# Substitutions in a nanobody against the BMX PH domain

The target was the PH domain of mouse cytoplasmic tyrosine-protein kinase BMX: KSILEELLLKKSQQKKKMSPNNYKERLFVLTKTSLSYYEYDKMKRGSRKGSIEIKKIRCVEKVNLEEQTPVERQYPFQIVYKDGLLYVYASNEESRCQWLKALQKEIR

The starting nanobody, numbered sequentially along its chain, was: EVQLVESGGGLVKPGGSLRLSCAASGFEIGRYSLAWFRQAPGKEREFVSAIAISGDIYYADSVKGRFTISRDNAKNSLYLQMNSLRAEDTAVYYCARVIIVNGDGLQPVPNYWGQGTLVTVSS

Here is the predicted structure of the unmutated complex.
Amino acid sequence: KSILEELLLKKSQQKKKMSPNNYKERLFVLTKTSLSYYEYDKMKRGSRKGSIEIKKIRCVEKVNLEEQTPVERQYPFQIVYKDGLLYVYASNEESRCQWLKALQKEIR
Amino acid sequence: EVQLVESGGGLVKPGGSLRLSCAASGFEIGRYSLAWFRQAPGKEREFVSAIAISGDIYYADSVKGRFTISRDNAKNSLYLQMNSLRAEDTAVYYCARVIIVNGDGLQPVPNYWGQGTLVTVSS
């Protein structure tokens, strides 16, 4: 059912805070119809925090973001869709490549 | 530092059973997909079984019904219960942290490997 699932770091949609919580870890799940992301605790998937229909995604691409992120999540890409934009960080280049490849395939 | 350490290999007669363990450190196993691979002498490393973050489980056809993958998040360990062992199951078994891609078929993509544990099935 799922094409790809992985814990990724998502840039918070909240604009500005003094808090270091500008980034949220989410379980991202790609299917042929949607890209969804969930809270994830150490034992299981939590509530769905968002979902984007594949047909609404315009493009996905690597980006160069010059901001401090957790060291283990330093491989950003963006997802441009009809109603907005997500910045997502993978933990290594292979992970980023697999997400870009899978998403690009499904949005065609 | 990500480490995966396999144990439980050994010599067993055909029809016997073994349980392999993989102790993970440097990460929490419940946050990643994990897999077992094996490599017989003179052969390429091949997929055996995987467990996704979601808990979905996959097996190679050659082991389906005989092997059972499981994980224990509290012990940060992955297991492979191998029953009804055959001579062709002789191999070094590797634990791996993977990305599971399941588009046009199952394609686990290993990121990190353990050192392996030898299983010998012999009369």

Nothing was measured in the lab: a prediction model supplied the structures, and its rating of each interface decided the outcomes.

## Trial 1: G to S at 30, A to S at 52, V to I at 101, N to R at 102

In the starting binder, G30 made a backbone hydrogen bond to target Y40, and N102 paired backbones with target I3. A52 grazed target E5, and V101 grazed target I3, L4 and Q98. With all four replaced, the variant underperformed badly in silico. It had no reliable placement on the target, and no single substitution could be blamed.

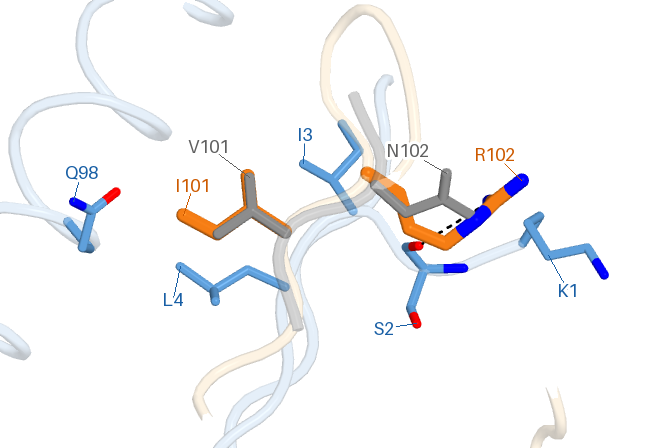
N to R at 102 and V to I at 101, with old side chains gray, new ones orange, and target I3, L4 and Q98 blue. The close-ups each come from a single predicted structure, whose polar contacts are dashed; the discussion ignores those that don't recur across predictions.

## Trial 2: R to S at position 31

R31, in CDR1, rested on target L7 and formed a salt bridge with target E25, although it lay near the target's positive R73. Serine underperformed the starting design in silico. It only brushed L7, and binder I53 lost its packing on target E6, while binder R71 gained contact with target M43. Arginine's reach and salt bridge probably outweighed any repulsion.

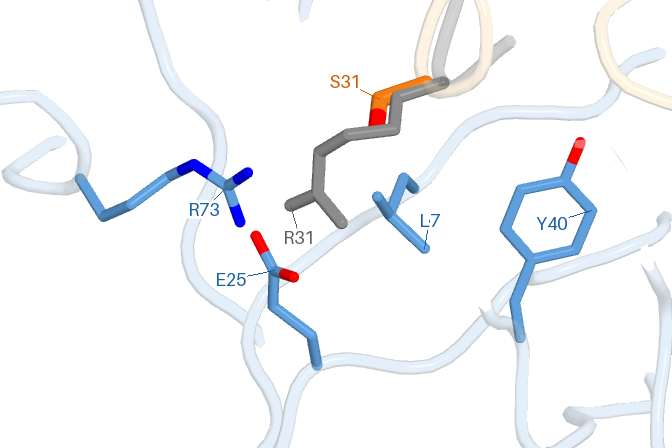
R to S at 31, with target L7, E25, Y40 and R73.

## Trial 3: R to A at 31, I to H at 53, I to R at 99, V to W at 101

Besides the salt-bridging R31 and lightly engaged V101, this trial replaced binder I53, which lay against target E6, L27 and Y40, and I99, which lay against target S95. The combination underperformed by a wide margin, and the model could not settle on a complex. Disturbing all three CDRs may have removed too much support.

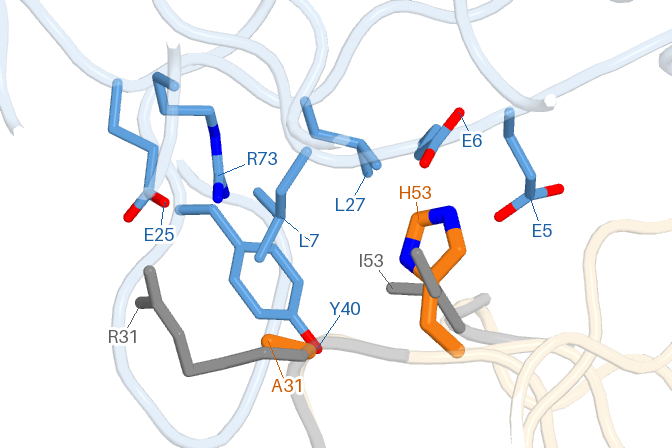
I to H at 53 and R to A at 31, overlaid on the earlier pose, with target E25, L27 and Y40.

## Trial 4: R to Y at 31, I to R at 53, V to L at 101, V to N at 109

Binder R31, I53 and V101 changed again, joined by V109, a CDR3 residue that leaned on target E94. In silico, this variant fell far below the start. Its placement was uncertain, so the loss of a salt bridge and two aliphatic contacts was only a plausible cause.

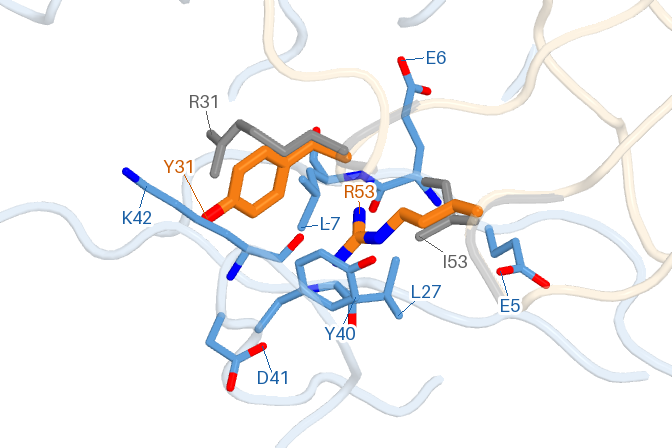
I to R at 53 and R to Y at 31, overlaid on the earlier pose, with target L7, L27 and Y40.

## Trial 5: I to E at position 53

Here the CDR2 isoleucine that sat against target E6, L27 and Y40 changed alone. Glutamate underperformed heavily, leaving no dependable model of the complex. A carboxylate probably suited neither the nonpolar surface of L27 and Y40 nor the target's acidic E5 and E6.

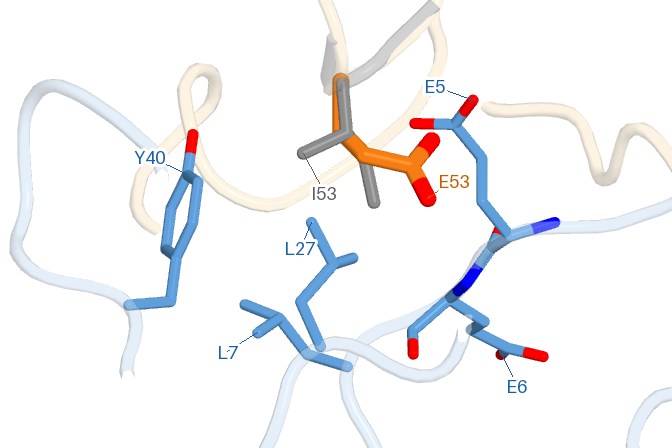
I to E at 53, overlaid on the earlier pose, with target E5, E6, L27 and Y40.

## Trial 6: A to S at position 52

A52, in CDR2, made only glancing contact with target E5. Serine outperformed it in silico, and this design became the running best. S52 itself still only grazed E5, but binder I53 now packed on that residue, I57 made a backbone hydrogen bond to target K1, and Y58 rested on K1. A small polar side chain may have helped seat the loop beside the glutamate.

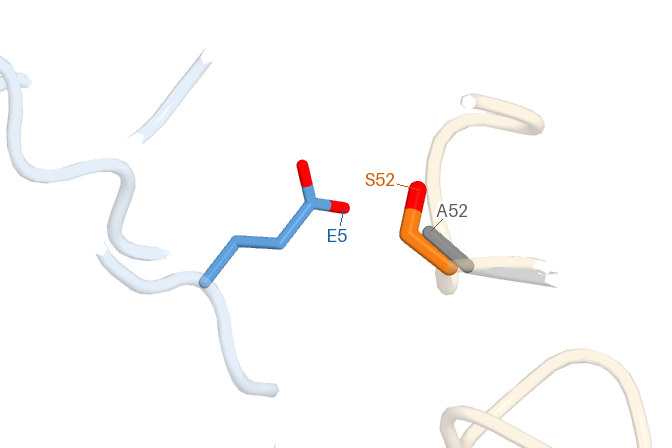
A to S at 52, with target E5.

## Trial 7: E to T at 28, I to T at 57, V to I at 101, N to R at 102

In the S52 design, binder E28 touched target M43, I57 and N102 made backbone bonds to target K1 and I3 respectively, and V101 skimmed target I3, L4 and Q98. The substitutions together greatly underperformed the running best, with no trustworthy placement. The changes at 101 and 102 had also been in trial 1, which cast suspicion on them, but neither was isolated.

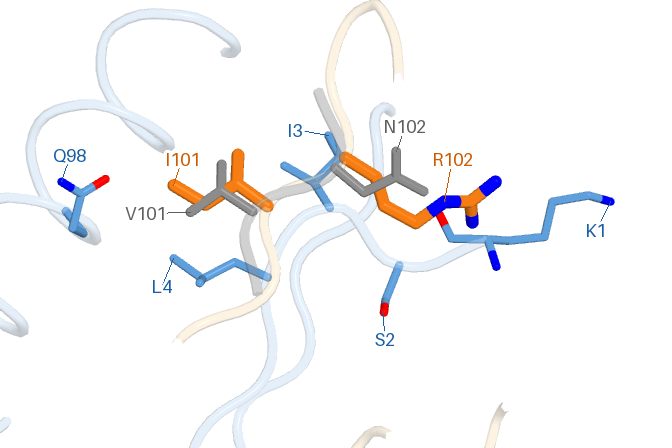
N to R at 102 and V to I at 101, with target K1, S2, I3, L4 and Q98.

## Trial 8: I to H at position 53

Binder I53 now contacted target E5, E6, L27 and Y40. Histidine underperformed severely in silico, and the nanobody could not be placed with confidence. Taken with the glutamate result, this suggested that charge was not the whole problem and that the site preferred an aliphatic side chain to a polar one.

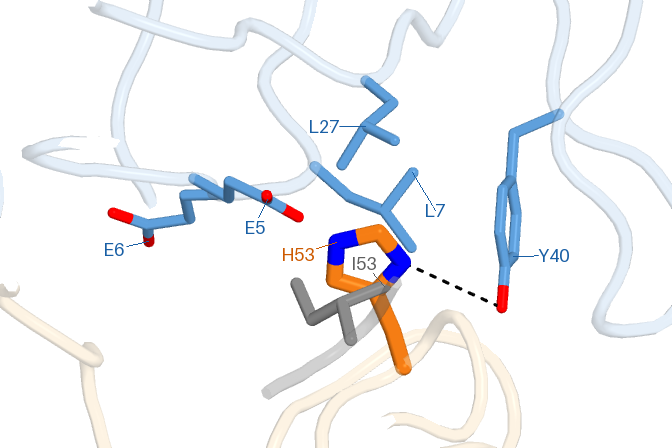
I to H at 53, with target E5, E6, L27 and Y40.

## Trial 9: V to W at position 101

V101, in CDR3, lay just within reach of target I3, L4 and Q98. The tryptophan variant underperformed the running best by a large margin. Its ring merely skimmed target S2 and I3, while binder I57 lost its bond to target K1 and V109 came off target E94. The extra bulk seemed to shift the binder without adding useful packing.

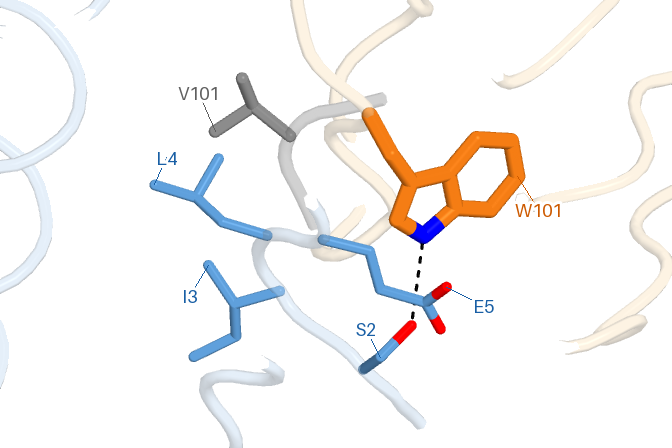
V to W at 101, the old binder overlaid on the new pose, with target S2, I3, L4 and E5.

## Trial 10: I to V at position 99

In the running best, binder I99 rested on E94 and S95 of the target helix. Valine, just one carbon smaller, underperformed sharply in silico. It made only faint contact with target L4 and E6, and binder I53 lost its packing on target E5. This position apparently needed a longer side chain to reach the target.

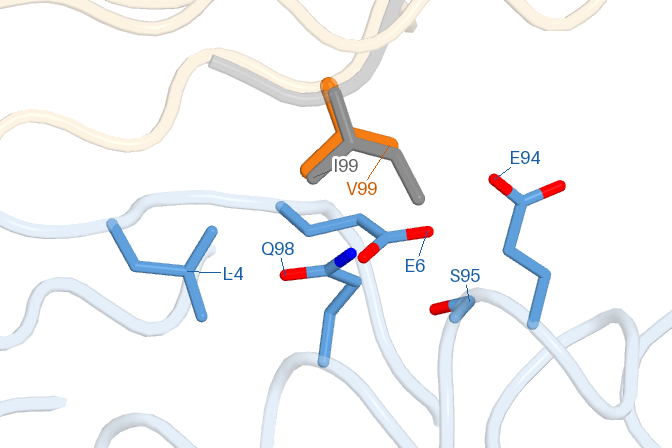
I to V at 99, with target L4, E6, E94, S95 and Q98.

## Trial 11: S to G at position 54

S54, in CDR2, held target E5 through both a backbone and a side-chain hydrogen bond. Glycine underperformed. It scarcely touched E5, binder I53 traded target E6 for L7, and the contacts of I57 and Y58 with target K1 disappeared. Without a side chain here, the loop was probably more flexible and less well anchored.

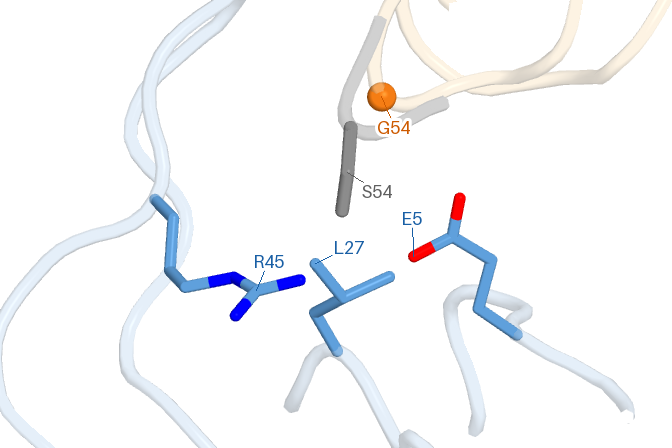
S to G at 54, with target E5, L27 and R45.

## Trial 12: S to D at position 52

Binder S52 sat at the edge of contact with target E5. With aspartate there, the design underperformed in silico. D52 put a negative charge beside E5, and binder S54 and I57 lost their backbone bonds to the target, although I53 gained one to target Y40 and D56 no longer lay near E5. Repulsion likely nudged CDR2 out of position.

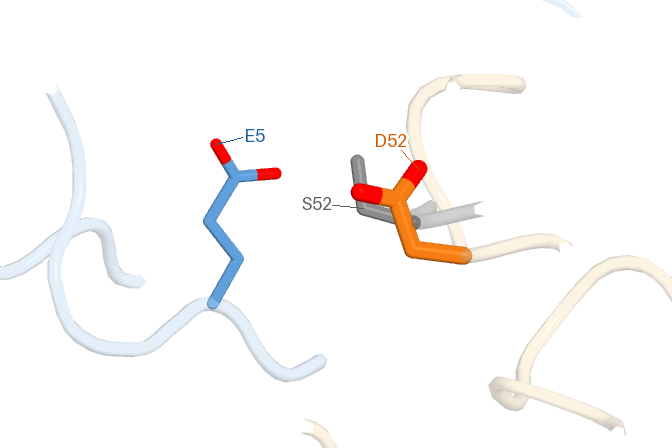
S to D at 52, with target E5.

## Trial 13: S to Y at position 52

The same serine, lightly touching target E5, was exchanged for a large aromatic residue. Tyrosine underperformed the running best drastically. No convincing complex emerged, perhaps because there was room only for a small side chain.

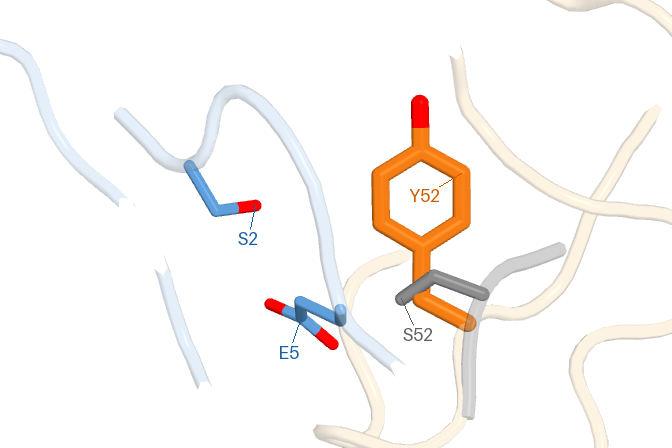
S to Y at 52, with target S2 and E5.

## Trial 14: S to K at 52, I to V at 53, N to L at 102, G to A at 103

In CDR2, S52 bordered target E5, and I53 covered target E5, E6, L27 and Y40. In CDR3, N102 bonded to the backbone of target I3, which G103 brushed. This set strongly underperformed in silico and could not be reliably positioned. Crowding at 52 or reduced packing at 53 might have contributed, but the effects could not be separated.

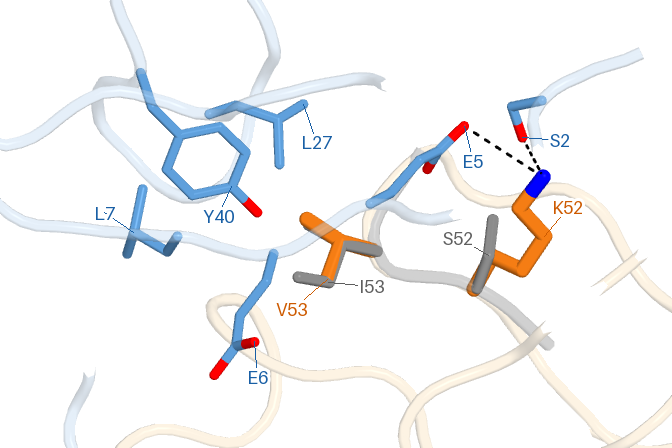
I to V at 53 and S to K at 52, with target E5, E6, L27 and Y40.

## Trial 15: Q to R at position 107

Q107, in CDR3, had no lasting contact with the target. Arginine outperformed it in silico and joined S52 in the running best. R107 hydrogen-bonded to target Q98, and binder S54 gained a hydrogen bond to target R45. The longer side chain probably spanned a gap to the helix that glutamine could not.

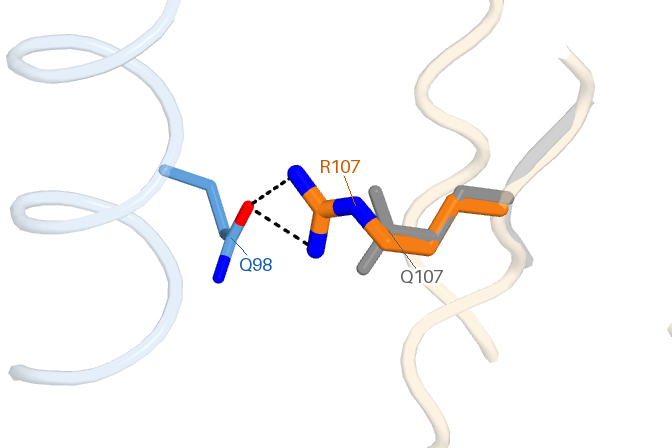
Q to R at 107, with target Q98.

## Trial 16: V to T at position 109

Binder V109 now lay against target E94 and Q98. Threonine, though nearly the same shape, underperformed by a wide margin. It kept both contacts and hydrogen-bonded to Q98, and binder N102 gained packing on target I3. However, R107 lost its own bond to Q98, S54 lost target R45, and E28 lost target M43. The hydroxyl may have competed with R107, though the contacts did not fully explain so large a drop.

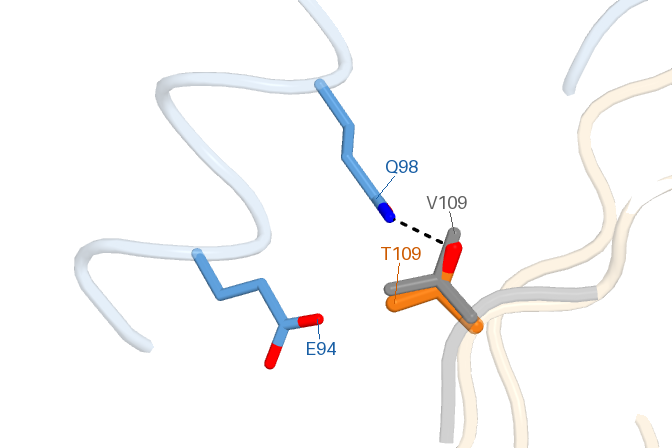
V to T at 109, with target E94 and Q98.

## Trial 17: S to L at position 54

Binder S54 was hydrogen-bonded to target E5 and R45. Leucine performed about level with the running best in silico and was not kept. It gave up those bonds and packed against target E5, L27, Y40 and R45, so nonpolar contact appeared to make up for the polar contact lost.

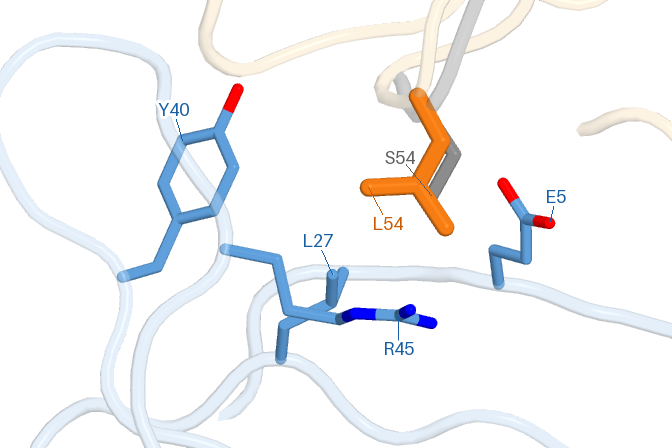
S to L at 54, with target E5, L27, Y40 and R45.

## Trial 18: S to L at 54, I to L at 99, N to A at 102, P to V at 108

Binder S54 bonded to target E5 and R45, I99 rested on target S95 and Q98, N102 paired with target I3, and P108 had no regular partner. The combination outperformed the running best in silico and replaced it.

L54 packed on target E5, L27 and R45 while keeping the backbone bond to E5, and L99 reached target L4, E6 and Q98. A102 preserved the backbone pairing, and V108 remained unengaged. Binder I53 added a backbone bond to E5, and D104 packed on target K105. Since L54 alone had been neutral, the gain probably involved at least one other substitution, possibly through L99 bridging strand and helix.

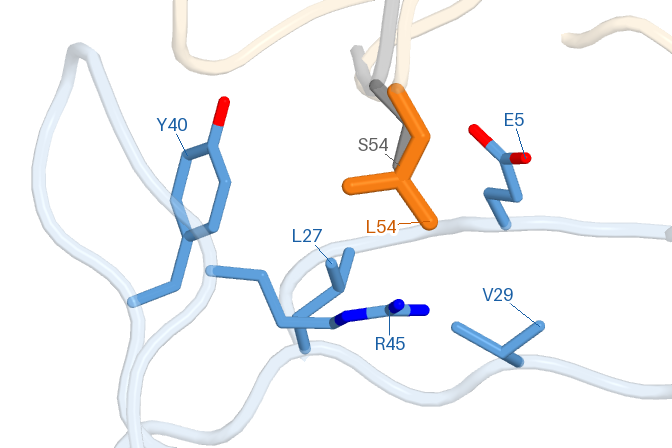
S to L at 54, with target E5, L27, V29, Y40 and R45.

## Trial 19: D to E at position 56

D56, in CDR2, hydrogen-bonded to target S2 but sat near the similarly charged target E5. Glutamate roughly matched it in silico, so aspartate stayed. E56 only grazed target K1, and losing the bond may have cancelled any relief from repulsion.

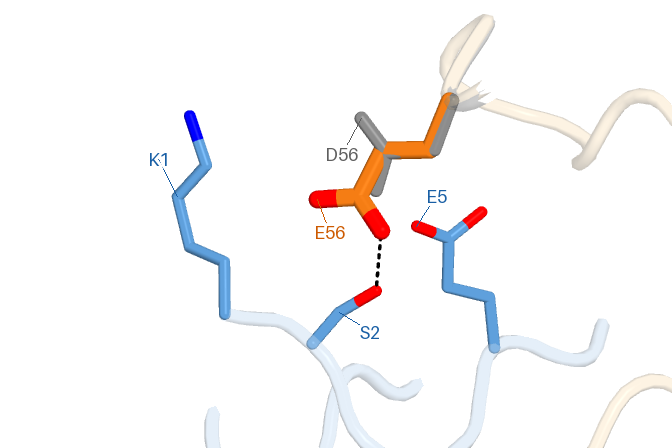
D to E at 56, with target K1, S2 and E5.

## The final design and what the target favored

The best design came from trial 18 and far outperformed the start in silico, with a confidently predicted interface. It carried S52, L54, L99, A102, R107 and V108: EVQLVESGGGLVKPGGSLRLSCAASGFEIGRYSLAWFRQAPGKEREFVSAISILGDIYYADSVKGRFTISRDNAKNSLYLQMNSLRAEDTAVYYCARVLIVAGDGLRVVPNYWGQGTLVTVSS

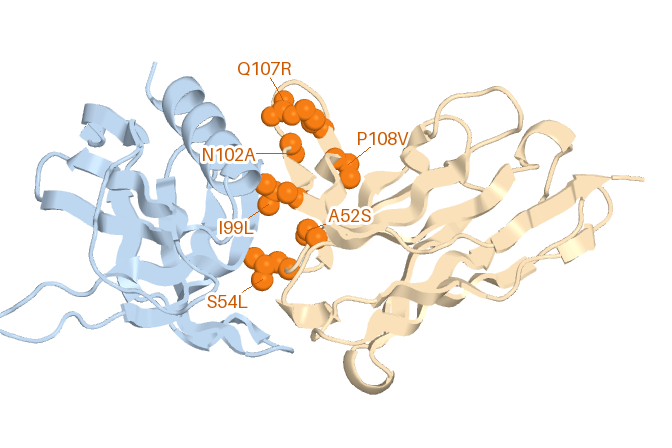
The final complex, with the target pale blue, the binder pale orange and side chains that differ from the start as orange spheres.

The predictions favored a CDR2 fitted closely to the target's strands, with aliphatic I53 on target E5, E6, L27 and Y40. Position 52 did best with a small, uncharged serine, which hydrogen-bonded to E5 in the final model. Position 54 accepted either a hydrogen-bonding serine or a packing leucine. In CDR1, the long, positive R31 was preferred to serine beside target L7 and E25.

In CDR3, the models favored isoleucine or leucine at 99, compact valines at 101 and 109, and an arginine at 107 reaching target Q98. Position 102 paired with target I3 through its backbone, as either asparagine or alanine. D104 formed a salt bridge with target K105 but was never varied.

The predictions argued against polar residues at 53, acid or bulk at 52, glycine at 54, a shorter side chain at 99, a large ring at 101 and a hydroxyl at 109.